The target is a hemerythrin-like domain-containing protein from Nitrospirota: MATTSPSSRAPHPDPLRLTMREVHQKLLSLYSALIVAERLTYERIHGHVDSTDELIHLVLKDPWFTWLCPLLDLLVRIDQLLEDDAFDITSDNVQHLVSEVRTLTRPSIEGDGFERAYYEALNRAPDVVLAHFQVTRVLLAKAA

The starting design is a 78-residue minibinder: MALSKKDKEFGDEIFELIELIEDPEELEIFFRLYERHHAGNSKLSKLFRRLDRALKKGVKALKKEARKVKKEWKKLKR

Predicted starting complex, target first:
Amino acid sequence: MATTSPSSRAPHPDPLRLTMREVHQKLLSLYSALIVAERLTYERIHGHVDSTDELIHLVLKDPWFTWLCPLLDLLVRIDQLLEDDAFDITSDNVQHLVSEVRTLTRPSIEGDGFERAYYEALNRAPDVVLAHFQVTRVLLAKAA
Amino acid sequence: MALSKKDKEFGDEIFELIELIEDPEELEIFFRLYERHHAGNSKLSKLFRRLDRALKKGVKALKKEARKVKKEWKKLKR
């Protein structure tokens, strides 16, 4: 009789799925911190954003937030994999996704897309730096 | 003078992360971001300058110095 193995109500915990769930959680926290930081730069020019609904609309529709799309796209892809309980996550799926997250969240002074805008957000916002360190730690602890 | 709670938490996070990062370019960006946002405590800043100088000699030198700095950090934190 297993003490930590799968229950009779659900498939046993898959270590690969647990890994992707942890990565997803930290990446979502990072995205949240980036939205807060980018809202502040938006407000400097366009005035106070008064509600969550207004912020959501801006994030999805306004060109000001378009540079964040690669991160949102990655979050959606990970979420889709996690929501499909029938899909067996393979070691190759995890390695590929971890590599993509690692590449995307590696800031660059010399980049001309997300990586440069990400570096500039890190420079402006200490809460983004903390979230970045937490993502980096999870990725490096799992990729060993 | 005295380390704030935030300084202690940040120091603990940094020494774990330094042990995990192998890429020297990533380590340089890591130290630059720290300097920008947390360079208020003079004792903690001196420890990080030692690590930054060690990194210029290479990642192996950094890891060696980090073990020494970690011991000093534990004393400073008490």

The site is mostly helical. Target residues L122, P126, V129, L130, F133 and L140 offer nonpolar surface, with polar N123, D127, H132, Q134 and T136 among them. The target also presents positive charges at R102, R137 and R106, the last on a loop with P107. The binder lays its first two helices against this surface. Every residue numbered above 100 here belongs to the target, and every mutation is in the binder.

All structures and effects on binding are a computer model's best guesses, and none has been measured. Each mutant is built on the best design so far, the incumbent, and compared with it.

## Mutant 1: R36G

In the binder's second helix, R36 makes a hydrogen bond to the backbone of target N123. Is R36G harmful or helpful to the complex?

Prediction: Harmful. Glycine keeps no stable contact with the target. Losing the hydrogen bond probably costs something, and glycine's flexibility may also loosen the helix. The starting design remains the incumbent.

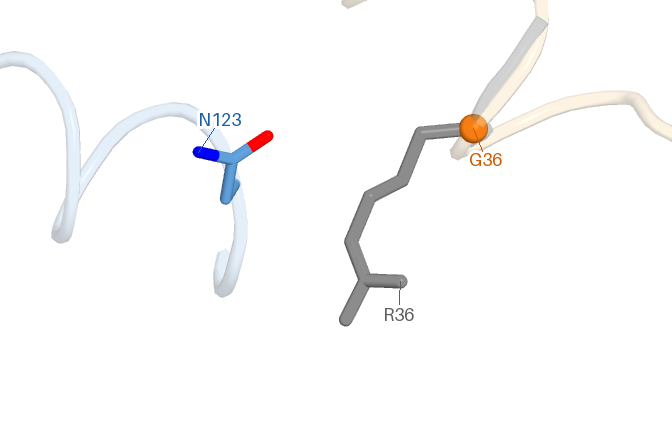
R36G beside target N123, with the old side chain in gray, the new residue in orange and the target's residues in blue. Only one of the repeated predictions is pictured each time, with dashes for its possible hydrogen bonds; the text follows the consensus of the predictions, so the two can differ.

## Mutant 2: I21V + E26D

Binder I21, in the loop after the first helix, only grazes target L140. E26, in the second helix, forms a salt bridge with target R102. Would I21V + E26D be a stronger or a weaker candidate for binding?

Prediction: Neither; it seems equivalent, and the incumbent stays. V21 still just brushes L140, while D26 pairs with both R102 and R106 and touches L140. Binder E25 also pairs with R106 as D23 lets go of it. Both mutations shorten a side chain without changing its character, which may be why they are tolerated.

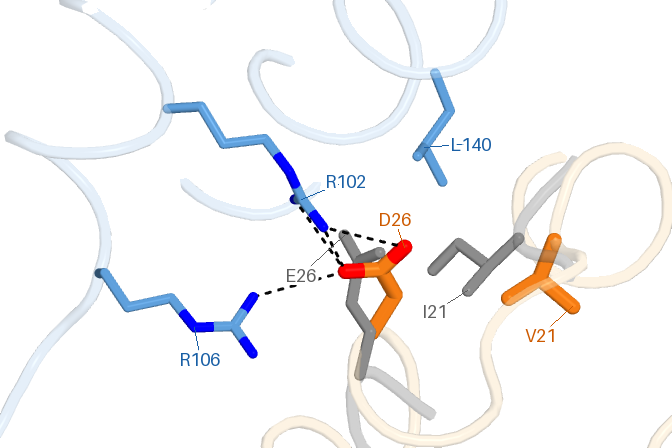
I21V + E26D near target R102, R106 and L140, with the old binder overlaid on the new pose.

## Mutant 3: R36F

R36F puts an aromatic ring in place of the arginine that bonds to the target's N123 backbone. Is it beneficial, detrimental or neutral?

Prediction: Detrimental, by a wide margin. The model cannot place this mutant reliably, so there are no new contacts to read. Neither phenylalanine nor glycine has a side chain that donates a hydrogen bond, which suggests that position 36 needs one. Bulk is apparently no substitute, and R36 stays.

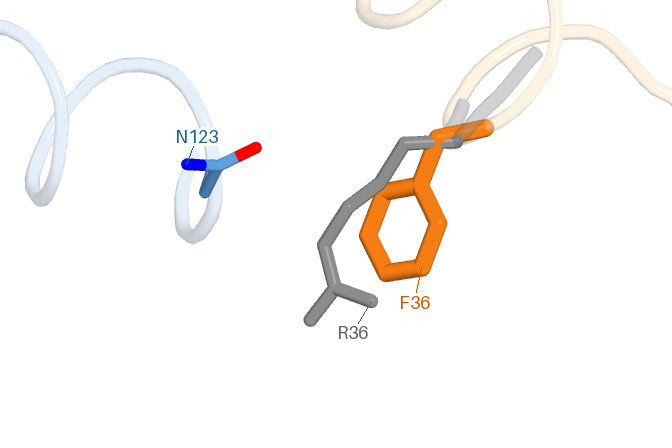
R36F beside target N123.

## Mutant 4: K6R + S42P

Binder K6 sits early in the first helix and S42 in the loop after the second. Neither has a lasting contact with the target. Is binding gained or reduced with K6R + S42P?

Prediction: Gained, and this mutant becomes the incumbent. R6 rests against target P126, and binder L33 picks up V129, while P42 stays clear of the target. Arginine may extend the interface, or proline may stiffen the loop. Because they arrive together, neither can claim the credit.

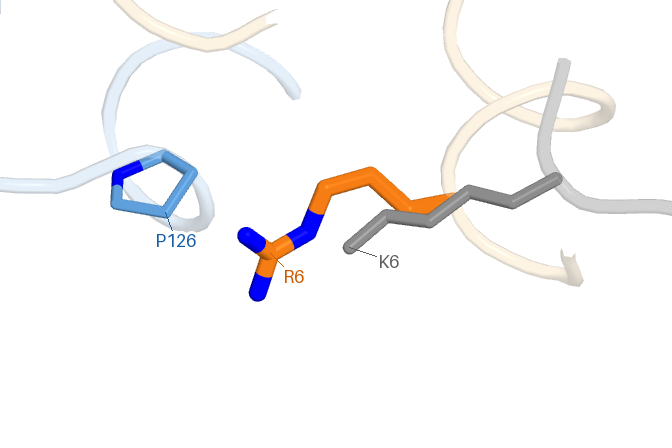
K6R beside target P126.

## Mutant 5: D52Q

D52 lies in the binder's third helix and makes no persistent contact with the target. Is it correct to say that D52Q outperforms the incumbent?

Prediction: Incorrect; performance is on par, so D52 is kept. Q52 is also away from the interface. Elsewhere, binder R6 trades P126 for a salt bridge with D127, F10 reaches P126, and R32 loses a hydrogen bond to target Y119. Contacts can evidently shuffle with little net effect.

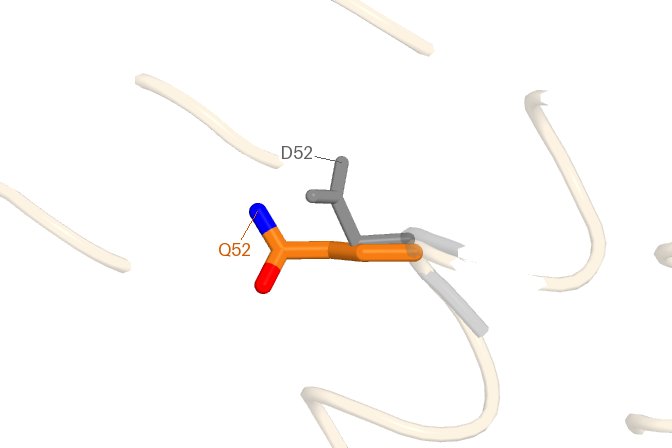
D52Q, with no target residue near enough to be drawn.

## Mutant 6: H37N

H37, in the binder's second helix, hydrogen-bonds to the backbone of target L122 and N123 and nestles against N123, A125, P126 and V129. In which direction does H37N shift affinity?

Prediction: Downward; affinity likely drops, and H37 stays. N37 touches P126 and V129 but makes neither backbone bond. New links from binder R6 to D127 and R36 to N123 do not compensate. Histidine's ring seems to fill this niche while holding its polar atoms where the backbone can meet them.

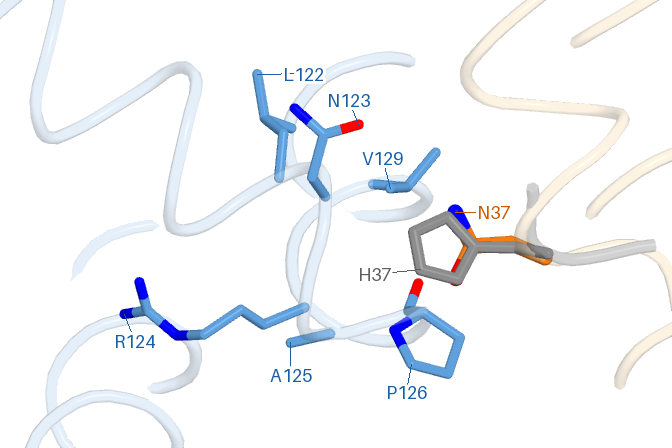
H37N against target L122, N123, R124, A125, P126 and V129.

## Mutant 7: E16R + L33E

Binder E16, in the first helix, lies against target R137. L33, in the second, covers target L122 and V129. Does E16R + L33E harm or help the complex?

Prediction: It harms it severely, leaving no trustworthy arrangement of the two proteins, and the incumbent stands. R16 would bring positive charge next to R137, and E33 would press a carboxylate onto nonpolar side chains. Either could be responsible, or both.

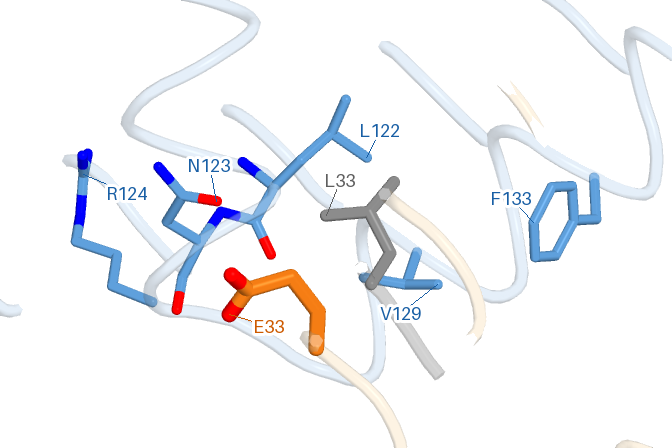
L33E near target L122, N123, R124, V129 and F133.

## Mutant 8: E26Q

Binder E26 forms a salt bridge with target R102, and glutamine has nearly the same shape without the charge. Is E26Q a stronger or a weaker candidate?

Prediction: Weaker, it seems, so E26 stays. Q26 leans on R106, but the salt bridge is gone, as are the contacts of binder R32 with Y119 and L33 with V129. Since aspartate was tolerated in mutant 2, charge probably matters more here than length.

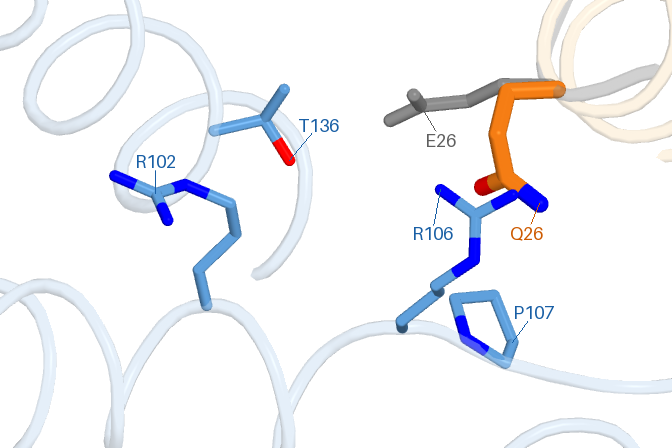
E26Q near target R102, R106, P107 and T136.

## Mutant 9: F10M

F10, in the binder's first helix, sits on target V129, L130 and F133. Which label fits F10M: beneficial, detrimental or neutral?

Prediction: Beneficial, and the mutation is carried forward. M10 keeps V129 and L130 and reaches P126 in place of F133. Binder R6 gains a salt bridge with D127, while E13 and L20 settle against R137. A flexible nonpolar chain may follow this surface better than a rigid ring, letting the whole helix seat more closely.

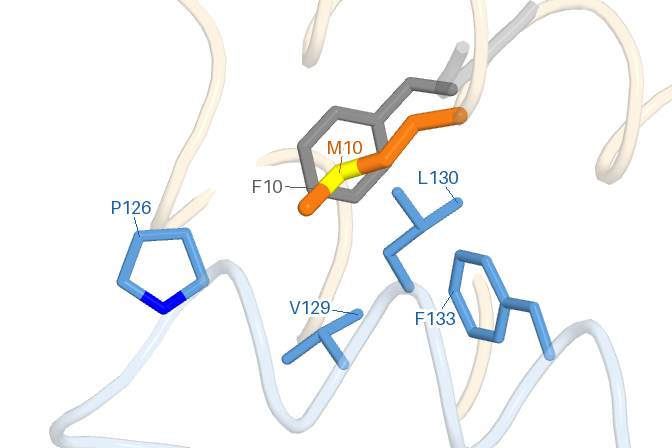
F10M against target P126, V129, L130 and F133.

## Mutant 10: M10N + E13W

Binder M10 now covers target P126, V129 and L130. One turn along, E13 touches F133, Q134 and R137 and forms a salt bridge with R137. Does M10N + E13W gain or reduce binding?

Prediction: Binding is greatly reduced, and neither mutation is kept. N10 hardly reaches L130, and W13 lies on L130 and F133 without engaging R137. Binder R6, E9 and I14 lose contacts too, although E16 and E25 gain salt bridges. Short, polar asparagine is a plausible culprit on this greasy patch, but tryptophan's bulk may contribute.

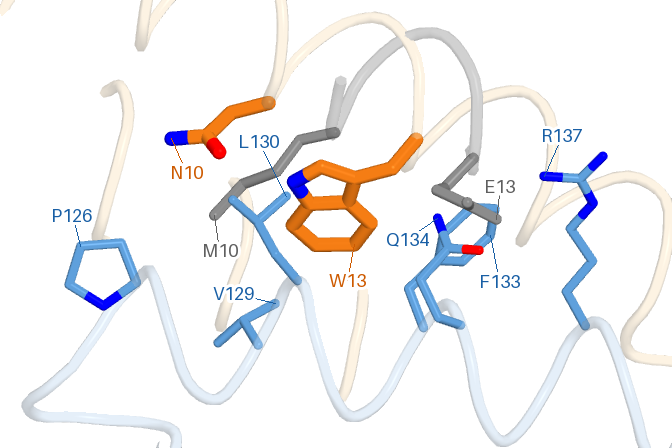
M10N + E13W near target P126, V129, L130, F133, Q134 and R137.

## Mutant 11: E13L + H37R

Binder E13 pairs with target R137, and H37 bonds to the backbone of L122 and N123. Is it correct that E13L + H37R outperforms the incumbent?

Prediction: Incorrect; it underperforms badly and is set aside. L13 touches Q134 and R137, and binder E16 takes up the salt bridge. R37 retains only P126, which binder R6 and M10 both lose. The missing backbone bonds echo H37N, though this pair alone cannot assign the blame.

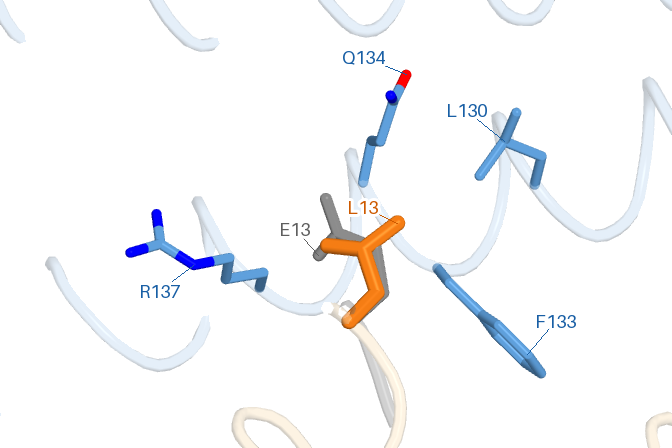
E13L beside target L130, F133, Q134 and R137.

## Mutant 12: E9L + E26R

E9, in the binder's first helix, touches target L130. In the incumbent, E26 forms salt bridges with both R102 and R106. Which way does E9L + E26R move affinity?

Prediction: Downward; affinity likely drops steeply, so the incumbent holds. L9 still touches L130, but R26 puts positive charge close to both target arginines. Binder M10 also slips off P126, and L20 off R137. Repulsion is the likelier cause, given the decline with E26Q, although E9L is not tested alone.

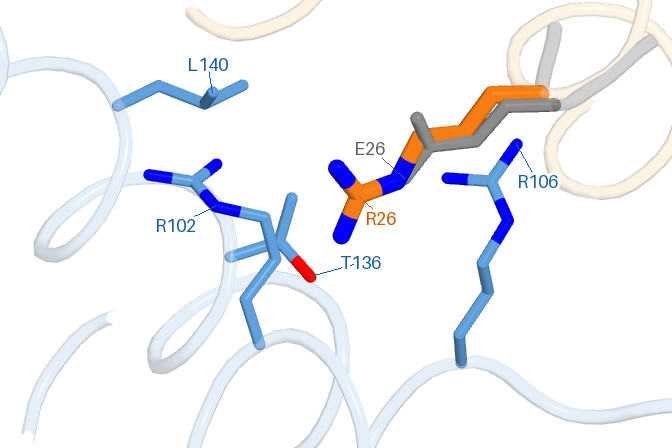
E26R near target R102, R106, T136 and L140.

## Mutant 13: E13Y

E13Y replaces the binder glutamate that lies along target F133 and Q134 and pairs with R137. Is it harmful or helpful?

Prediction: Neither; roughly neutral, and E13 stays. Y13 spreads over L130, F133, Q134 and R137 and hydrogen-bonds to Q134, while binder I14 loses F133. The new packing and hydrogen bond may repay the lost salt bridge. Position 13 thus seems not to require a charge.

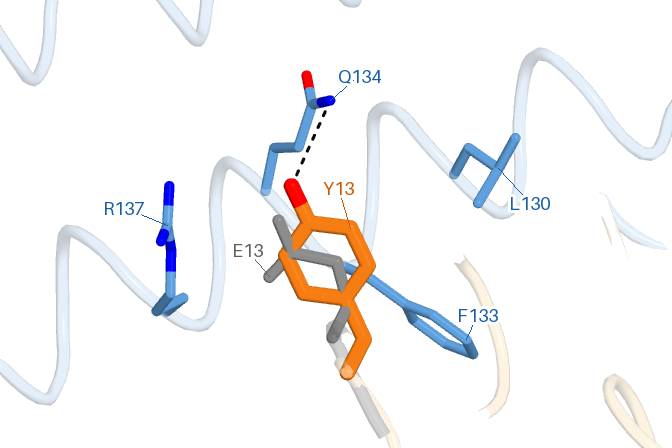
E13Y against target L130, F133, Q134 and R137.

## Mutant 14: H37R

H37R now comes alone, replacing the histidine tucked against the target's L122 and N123 backbone. Would it make a stronger or a weaker candidate?

Prediction: Much weaker, it seems, and it is not kept. The model finds no convincing way to dock it. With asparagine also falling short, the niche appears to need histidine's particular shape and bonding geometry. H37R could account for mutant 11 by itself, which leaves E13L unjudged.

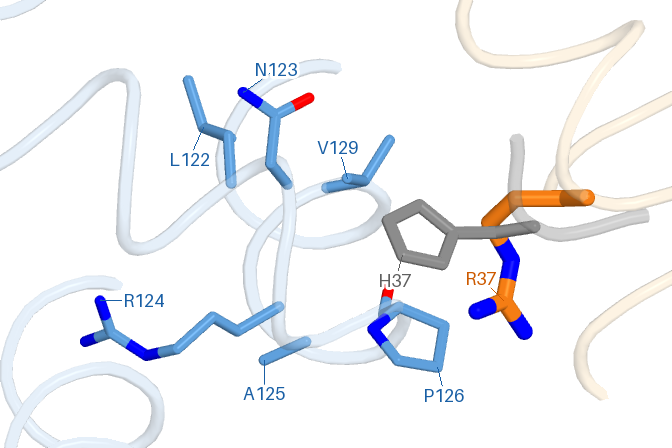
H37R overlaid on the earlier design's pose, near target L122, N123, R124, A125, P126 and V129.

## Mutant 15: F30E

F30, in the binder's second helix, rests its ring against target F133. Is F30E beneficial, detrimental or neutral?

Prediction: Strongly beneficial, making this the new incumbent. E30 still touches F133, adds P107 and H132, and hydrogen-bonds to H132. Binder Y34 now meets F133 and R6 rests against D127, while L33 loses V129. Glutamate probably supplies a polar partner that H132 lacked, while its methylene groups preserve some packing. A position that looks hydrophobic can have a polar opportunity close by.

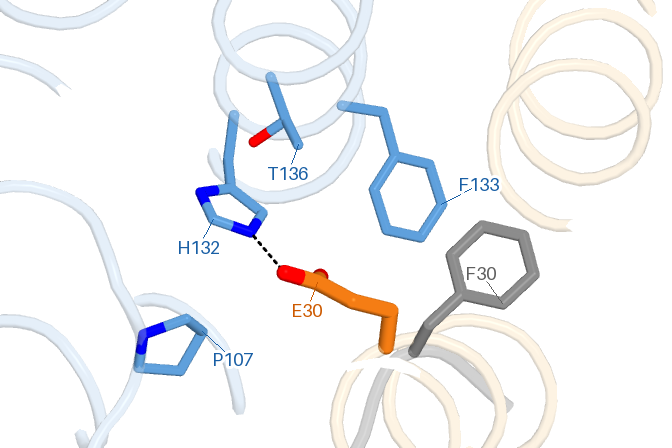
F30E among target P107, H132, F133 and T136.

## Mutant 16: R6N

Binder R6 lies against target P126 and D127 and forms a salt bridge with D127. Is binding gained or reduced with R6N?

Prediction: Neither; it is essentially unchanged, and R6 stays. N6 makes a hydrogen bond to D127 instead. A neutral polar contact appears sufficient here, which is further reason not to credit arginine alone for mutant 4.

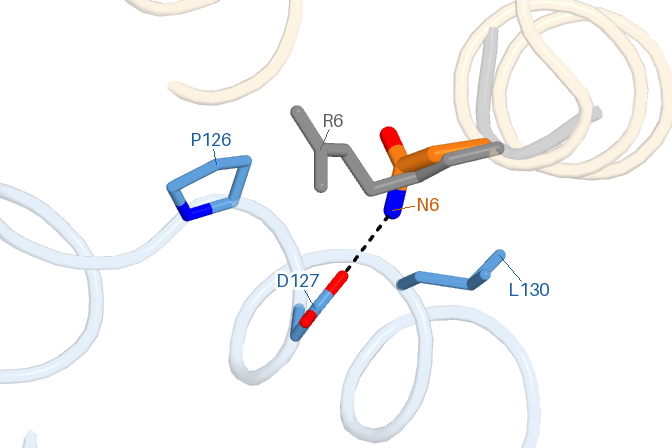
R6N near target P126, D127 and L130.

## The resulting design

The best design overall is mutant 15, which carries K6R + F10M + F30E + S42P. It is predicted to bind far better than the starting design, and its interface is modelled with confidence.

Its sequence is: MALSKRDKEMGDEIFELIELIEDPEELEIEFRLYERHHAGNPKLSKLFRRLDRALKKGVKALKKEARKVKKEWKKLKR

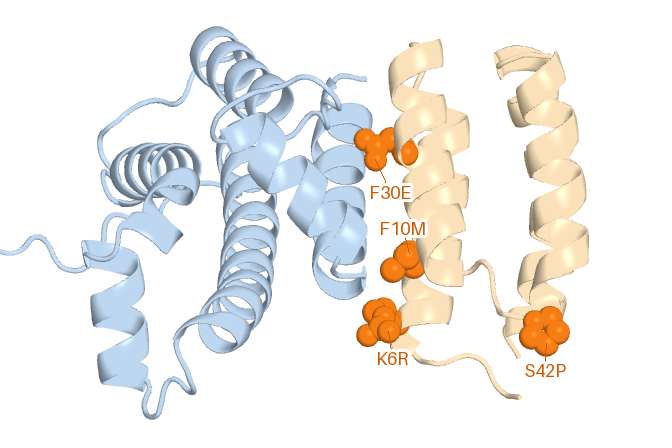
The whole final complex, with the target in pale blue, the binder in pale orange and the side chains that differ from the start as orange spheres.

## What this target wants

Along the binder's first helix, the predictions favor nonpolar cover for the target's central patch. Methionine does better than phenylalanine at position 10, and in the final design it spans P126, V129, L130 and F133. Binder I14, L17 and L20 continue that cover toward L140, though they are never mutated. Positions 6 and 13 are more forgiving, accepting arginine or asparagine, and glutamate or tyrosine, respectively.

Along the second helix, the predictions favor precisely placed polar groups. Position 26 wants an acid facing R102 and R106, and position 30 a glutamate reaching H132. Arginine at 36 and histidine at 37 hold the target's backbone around L122 and N123.

They disfavor removing the charge at 26, glycine or phenylalanine at 36, and asparagine or arginine at 37. Less certainly, because the evidence comes from paired mutations, they warn against positive charge facing the target's arginines and against polar replacements for the nonpolar side chains at binder positions 10 and 33.